User: What surface does the minibinder have to cover on this target, a DUF7344 domain-containing protein from Halobacteria?

Target: MTTETSNAESRTGTDSLPANTIFELLLDDQRRDALQYLSGKVGAVALEDLVAQVALRDGEASGTRVDAITAGFRHNHLPKLIDAAVVRYDTDAGTVERRPEAAALDPFLQLARRYEP

Starting binder: DLLEYLFQFLDDEAVEELTLEEAADVLMALFEYMKELMKAMEENPESADGPELKEKKATMMKIFEKVFKRFKELEEEANQ

Predicted complex (target, then binder):
Amino acid sequence: MTTETSNAESRTGTDSLPANTIFELLLDDQRRDALQYLSGKVGAVALEDLVAQVALRDGEASGTRVDAITAGFRHNHLPKLIDAAVVRYDTDAGTVERRPEAAALDPFLQLARRYEP
Amino acid sequence: DLLEYLFQFLDDEAVEELTLEEAADVLMALFEYMKELMKAMEENPESADGPELKEKKATMMKIFEKVFKRFKELEEEANQ
């Protein structure tokens, strides 16, 4: 139980994520790009496809860069997204799927998309 | 100047007077400021433990909470 539990009351799913959770999730460019990609998808996507899309937006799609981004998602970004209950990860399929709770992020994701050329 | 601009939104009246587009602008400014703050913390790890940077981060999170709540309210009104 050493995960950074926020006391889990923010996981009711009816209200929304705590504002500080939203802020921290969206601060990282790669996490934000991943969430934007997932918002346009129906169902689960392979982690490899998610990372490839993030790498394309980063402007560097080399194999070494893709491997580094993958490691960052496995060890940092996915745990944060899972802990916040905005995605789920299927270890057997290797897929990431956006949870309904992530809808709380949509107003800001749409806003960020409008202001990013 | 940007910090002074953002700090005004600790005041609930200033937040209530925001239009939808102004709230969006404030949210984007907060993210840009926080990205710079976190970059500075990485470049100077000793100052990252300092109370000034921690206080700035906490203050920016508080402003974000107020303005994002207002933004969501304004967006709901626009959809009605």

Advisor: The site is helical and spans two stretches of the target. One contributes Ala19, Asn20, Ile22, Phe23, Leu26, Leu27, Asp29 and Arg32, the other Pro107, Phe108, Gln110, Leu111, Ala112 and Tyr115. The model cannot place the starting binder with confidence. All structures and outcomes here are predictions, with no binding measurements behind them.

User: Taking that binder as the baseline, the best design so far, what does M38I+F71I do?

Advisor: The candidate is about as likely to bind, by the model. These mutations put branched hydrophobic side chains in binder helices 3 and 4, and the placement stays uncertain.

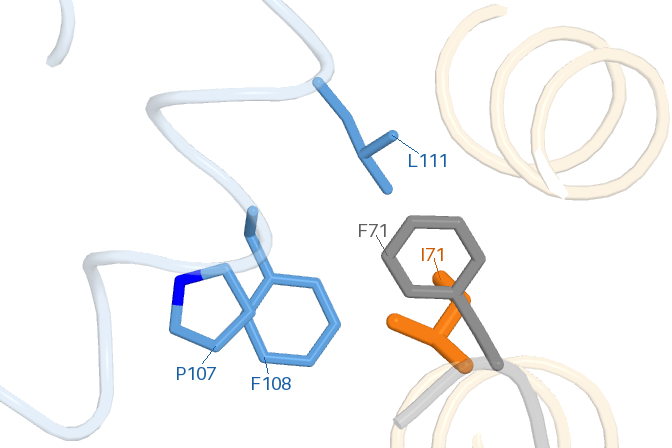
F71I near target Pro107, Phe108 and Leu111, with the old side chain gray, the new one orange and target residues blue. Here and below, any dashes link polar atoms that lie close in one sampled model; the text counts only contacts that most of the models share.

User: What about D25N+L27A?

Advisor: Predicted stability is essentially unchanged. Helix 3 loses a negative charge and some hydrophobic bulk, without settling into a definite position.

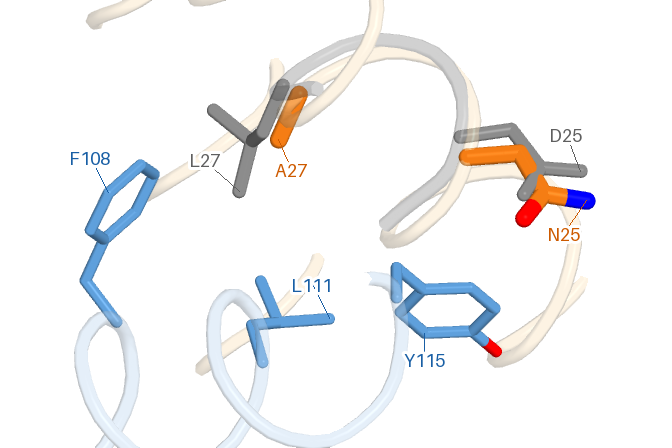
L27A and D25N with target Phe108, Leu111 and Tyr115.

User: And A24G alone?

Advisor: It is predicted to leave stability about the same. Glycine removes a methyl group from helix 3, and no reliable interface emerges.

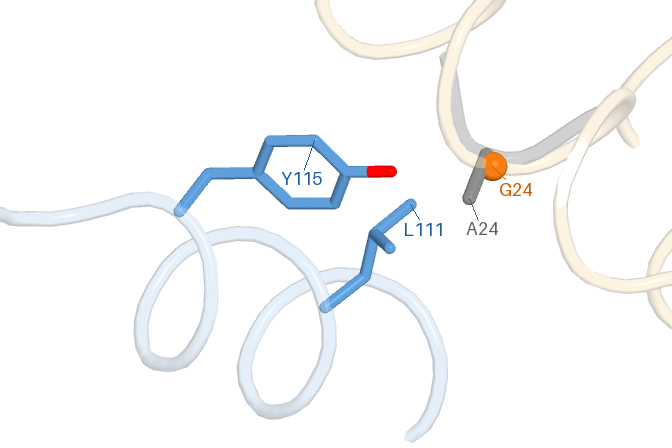
A24G with target Leu111 and Tyr115.

User: How does E21L+A24P+F64Y fare?

Advisor: It is predicted to destabilize the complex. Proline lacks a backbone NH and may disturb helix 3, but with neither version reliably docked, no mutation can be singled out.

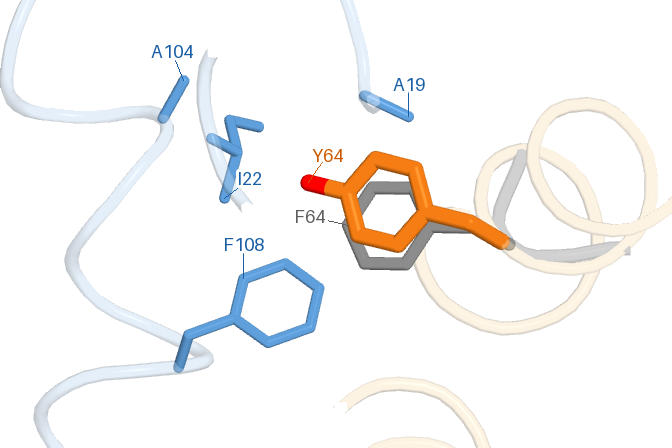
F64Y with target Ala19, Ile22, Ala104 and Phe108, the old binder laid onto the new pose.

User: And D25V+M61K+F64I?

Advisor: This candidate is less likely to bind, by the model. Helix 3 loses a charge, while helix 4 gains one and gives up an aromatic ring. No dependable contacts explain the decline.

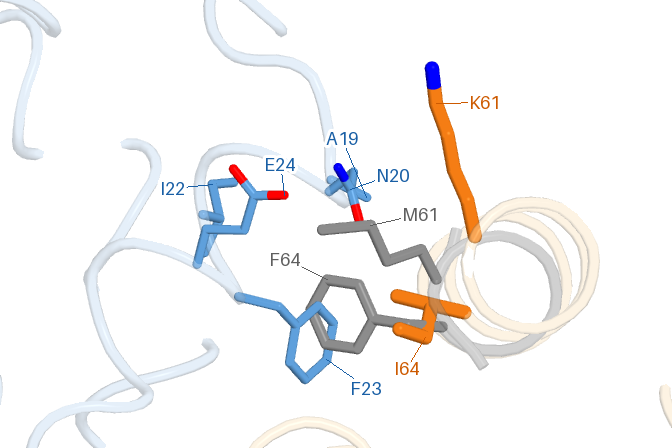
F64I and M61K with target Ala19, Asn20, Ile22, Phe23 and Glu24.

User: What happens with A24G+E75V?

Advisor: The predicted likelihood of binding hardly moves. Pairing the glycine with a hydrophobic replacement for helix 4's Glu75 still leaves the binding mode unresolved.

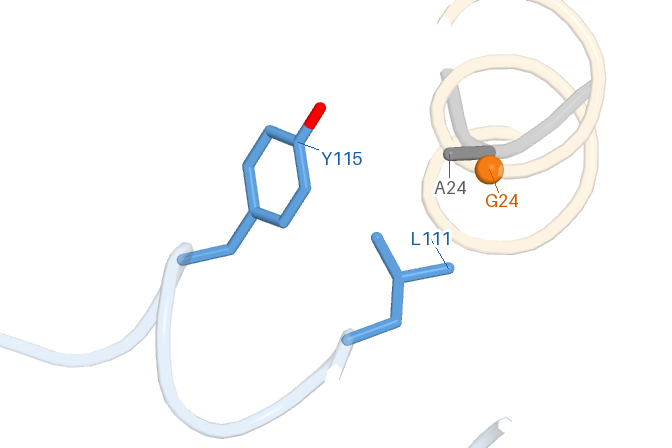
A24G beside target Leu111 and Tyr115.

User: What does E21Q+F31E+E65I do?

Advisor: These mutations are predicted to destabilize the complex. Replacing a ring with a carboxylate at binder position 31 could be costly if it is buried, though the docking is too uncertain to tell.

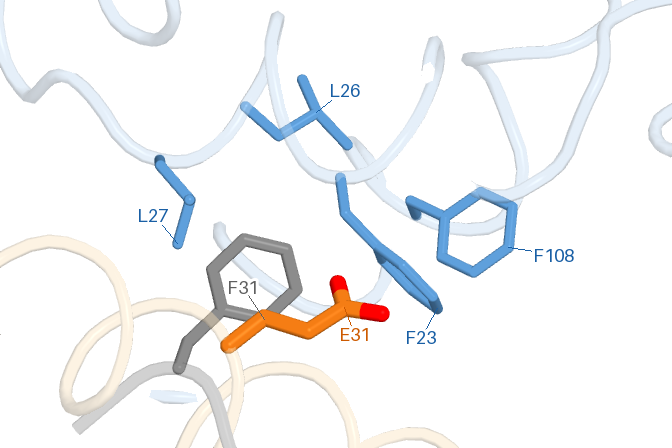
F31E with target Phe23, Leu26, Leu27 and Phe108.

User: And K72L?

Advisor: It is predicted to stabilize the complex, and becomes the baseline. The binder now has a credible position, with Leu72 of helix 4 resting against target Pro107. Leucine probably suits that nonpolar ring better than a charged lysine does.

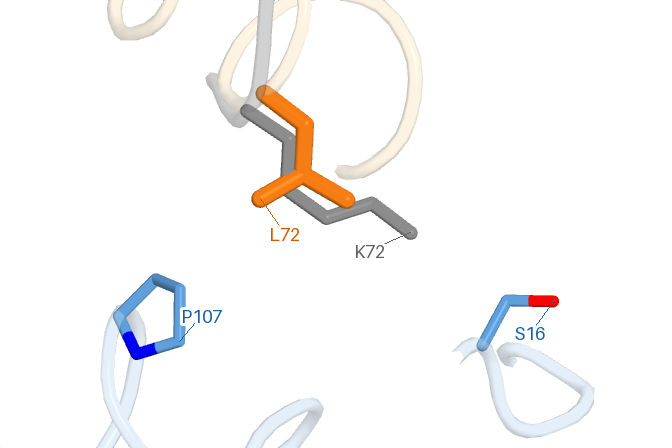
K72L with target Ser16 and Pro107.

User: On that baseline, what about F31I+F71E?

Advisor: The candidate is less likely to bind, by the model. In the baseline, binder Phe31 lies against target Phe23, Leu26, Leu27, Arg32 and Phe108, and binder Phe71 meets Pro107. With the mutations, the placement becomes unreliable. A charge facing Pro107 is a plausible cause, but is not tested alone.

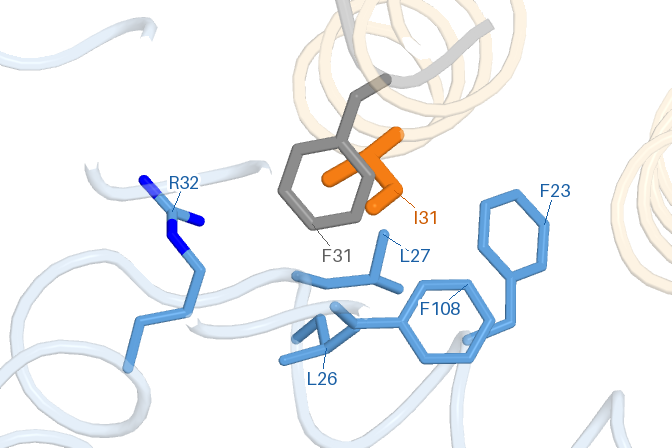
F31I with target Phe23, Leu26, Leu27, Arg32 and Phe108.

User: And F31I+F68S?

Advisor: This one is far more likely to bind, by the model, and becomes the baseline. Binder Ile31 keeps only Phe23 and Leu26 of the old ring's partners, while Ser68 touches target Phe108 as Phe68 does. Binder Leu27 and Phe71 also reach Phe108 now, and binder Lys35 meets target Leu27. Removing two bulky rings may let the helices seat better. The credit belongs to the pair, although the result suggests isoleucine is not the main problem in the previous candidate.

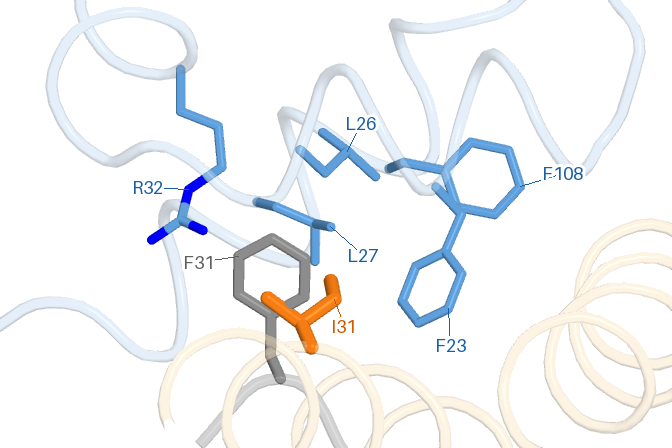
F31I among target Phe23, Leu26, Leu27, Arg32 and Phe108.

User: How does L30F+F71M+E75R compare?

Advisor: It is predicted to destabilize the complex greatly. In the baseline, binder Leu30 contacts target Phe23, Phe71 spans Pro107, Phe108 and Leu111, and Glu75 grazes Pro107 and Gln110. The candidate has no trustworthy placement. Crowding at position 30 or losing the broad ring at 71 could each contribute.

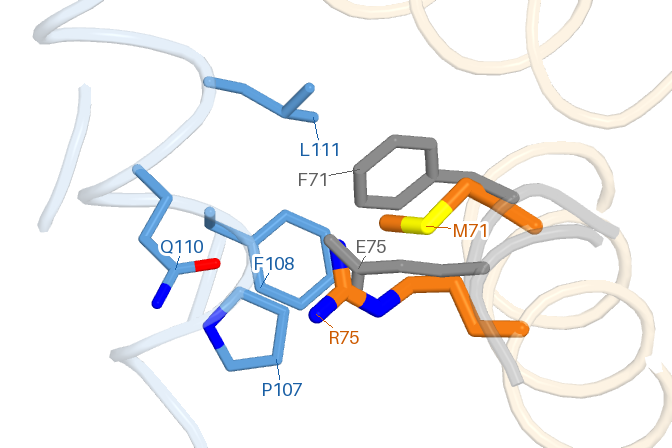
F71M and E75R with target Pro107, Phe108, Gln110 and Leu111.

User: What about T59R?

Advisor: The model finds binding about equally likely, so the baseline stays. Neither threonine nor arginine at this helix 4 position makes lasting contact with the target, which probably explains the indifference.

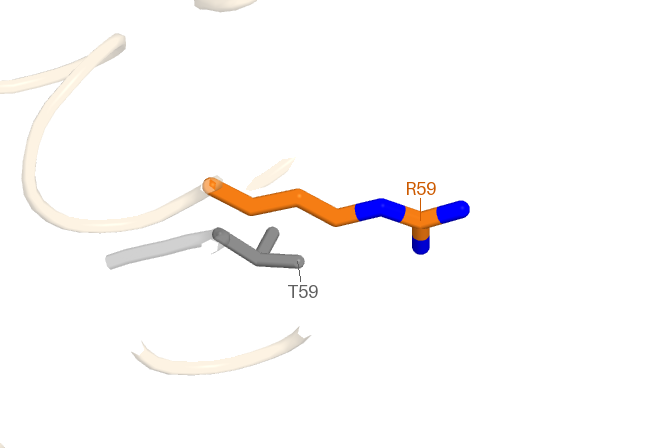
T59R, with no target residue close enough to be drawn.

User: And A24G+K35H?

Advisor: The pair is predicted to destabilize the complex. Binder Ala24 sits against target Leu111, whereas glycine only brushes Leu111 and Tyr115. Binder Lys35 lies along target Leu27 and forms a salt bridge with Asp29, though near the like charge of Arg32. The shorter histidine scarcely reaches Leu27 or Asp29. Binder Leu30 also loses target Phe23. Binder Met60 gains that contact and Lys57 pairs with target Glu24, but these apparently do not compensate.

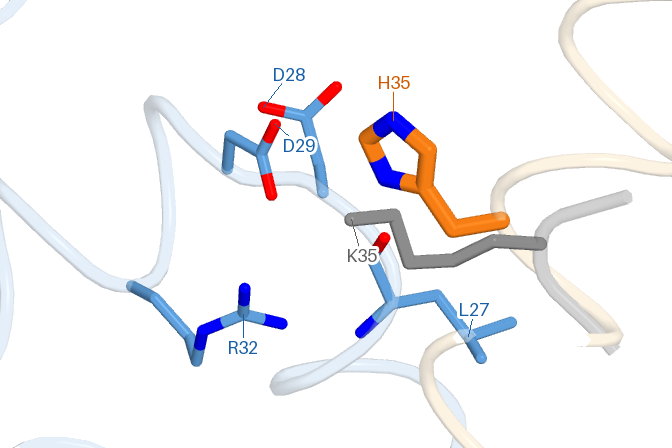
K35H with target Leu27, Asp28, Asp29 and Arg32.

User: What does L30W+I31W+F64Y do?

Advisor: It is much less likely to bind, by the model. Binder Leu30, Ile31 and Phe64 all meet target Phe23 in the baseline, with Ile31 also touching Leu26, and Phe64 touching Ala19, Ile22 and Phe108. Once they are mutated, the docking turns uncertain. Two tryptophans and an added hydroxyl probably overfill this nonpolar region.

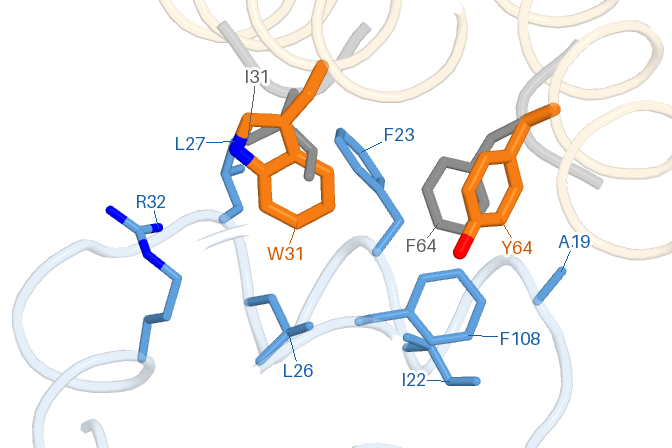
F64Y and I31W with target Ala19, Ile22, Phe23, Leu26, Leu27, Arg32 and Phe108.

User: And D25Y+M61I?

Advisor: The complex is predicted to be less stable. Binder Asp25 hydrogen-bonds to target Tyr115, including through the backbone, while tyrosine there holds no lasting contact. Binder Met61 touches target Asn20 and Phe23, and isoleucine retains only Phe23. Either loss could matter.

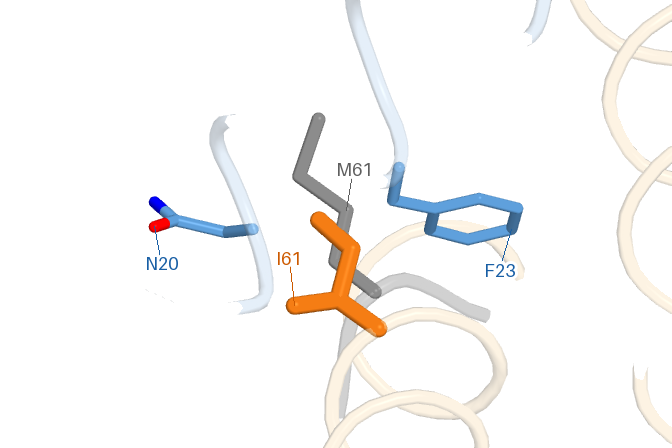
M61I with target Asn20 and Phe23.

User: How about A24G+K56R+M61T?

Advisor: This candidate is more likely to bind, by the model, and becomes the baseline. Binder Thr61 preserves methionine's contacts with target Asn20 and Phe23, and its small, partly polar side chain may suit a spot between an amide and a ring. Gly24 trades alanine's packing against Leu111 for light contact with Leu111 and Tyr115. Position 56 stays clear of the target as lysine or arginine. The contacts do not clearly explain the gain.

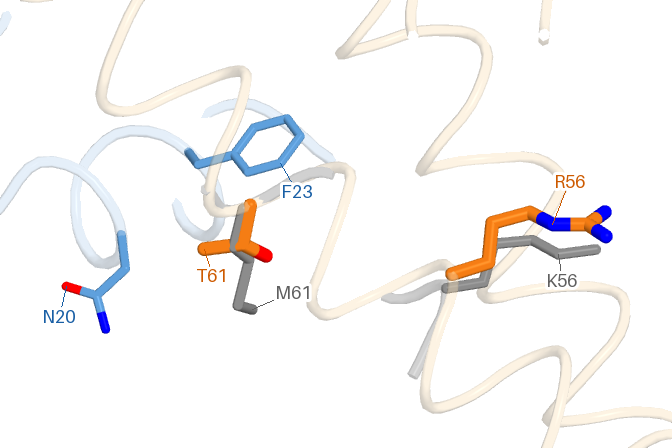
M61T and K56R with target Asn20 and Phe23.

User: And K35L+E75Q?

Advisor: Predicted stability is about the same, so the baseline stands. Binder Leu35 keeps lysine's contact with target Leu27, shedding both the Asp29 salt bridge and the like charge near Arg32. Gln75 touches Pro107 more lightly than glutamate does. Binder Ile31 and Met38 gain contact with target Leu27, and Lys57 pairs with target Glu24. Gains and losses may cancel, so the Asp29 bridge seems replaceable.

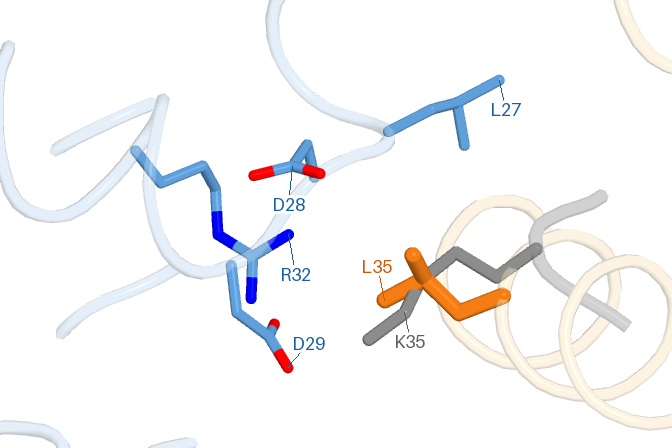
K35L with target Leu27, Asp28, Asp29 and Arg32.

User: What about M34K+K35Q+S68N?

Advisor: These mutations are predicted to destabilize the complex severely. In the baseline, binder Met34 covers target Phe23 and Leu27, Lys35 pairs with Asp29, and Ser68 sits against Phe108. The candidate can no longer be placed reliably. Burying a charge at position 34 is a likely cost, though the other mutations may add to it.

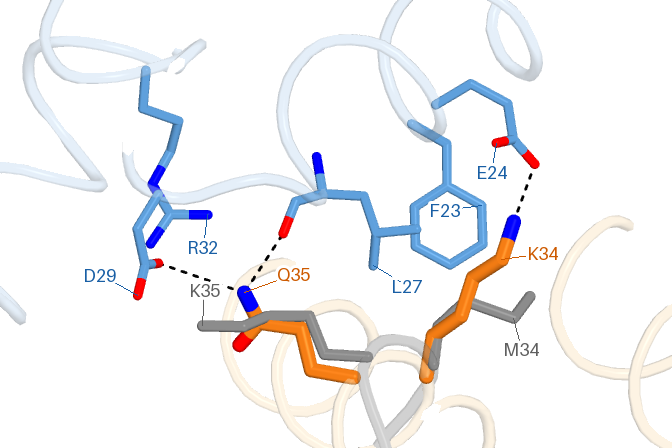
K35Q and M34K with target Phe23, Glu24, Leu27, Asp29 and Arg32.

User: Which design is best overall?

Advisor: The one carrying A24G+F31I+K56R+M61T+F68S+K72L. By the model, it is far more likely to bind than the starting binder, and its interface is confidently predicted.

Final binder: DLLEYLFQFLDDEAVEELTLEEAGDVLMALIEYMKELMKAMEENPESADGPELKERKATMTKIFEKVSKRFLELEEEANQ

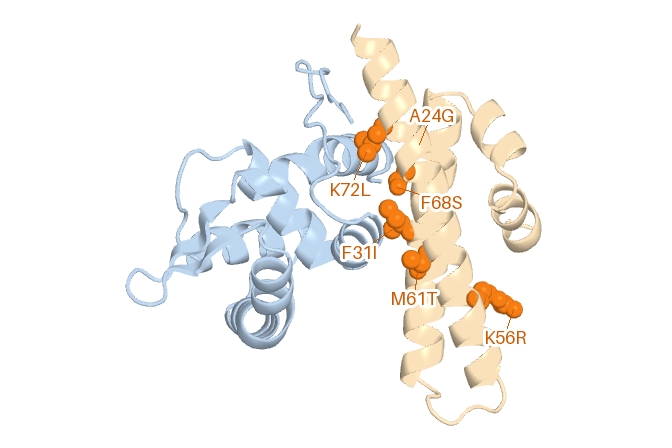
The whole final complex, with the target pale blue, the binder pale orange and side chains that differ from the start as orange spheres.

User: What does this target want from a binder?

Advisor: The predictions favor a close hydrophobic fit around target Phe23 and Phe108, supplied by binder helices 3 and 4. On helix 3, that means medium-sized nonpolar side chains: Leu30, Ile31 and Met34 over the target's Phe23, Leu26 and Leu27, and binder Leu27 and Met28 over the region from Phe108 to Tyr115. On helix 4, they favor phenylalanine at 64, against Ala19, Ile22, Phe23 and Phe108, and at 71, against Pro107, Phe108 and Leu111. Leucine at 72, facing Pro107, is the only gain traced to a single mutation. A small Ser68 is favored together with Ile31.

Around the edge, the best design has Asp25 hydrogen-bonded to target Tyr115, Thr61 beside Asn20 and Phe23, and Glu65 and Glu75 against Ala19 and Pro107. Binder position 35 appears to accept lysine or leucine, both of which lie against target Leu27.

The predictions argue against large rings at binder positions 30 and 31, charges at 31, 34 or 71, and replacing Phe64, though each of these warnings comes from candidates with several mutations.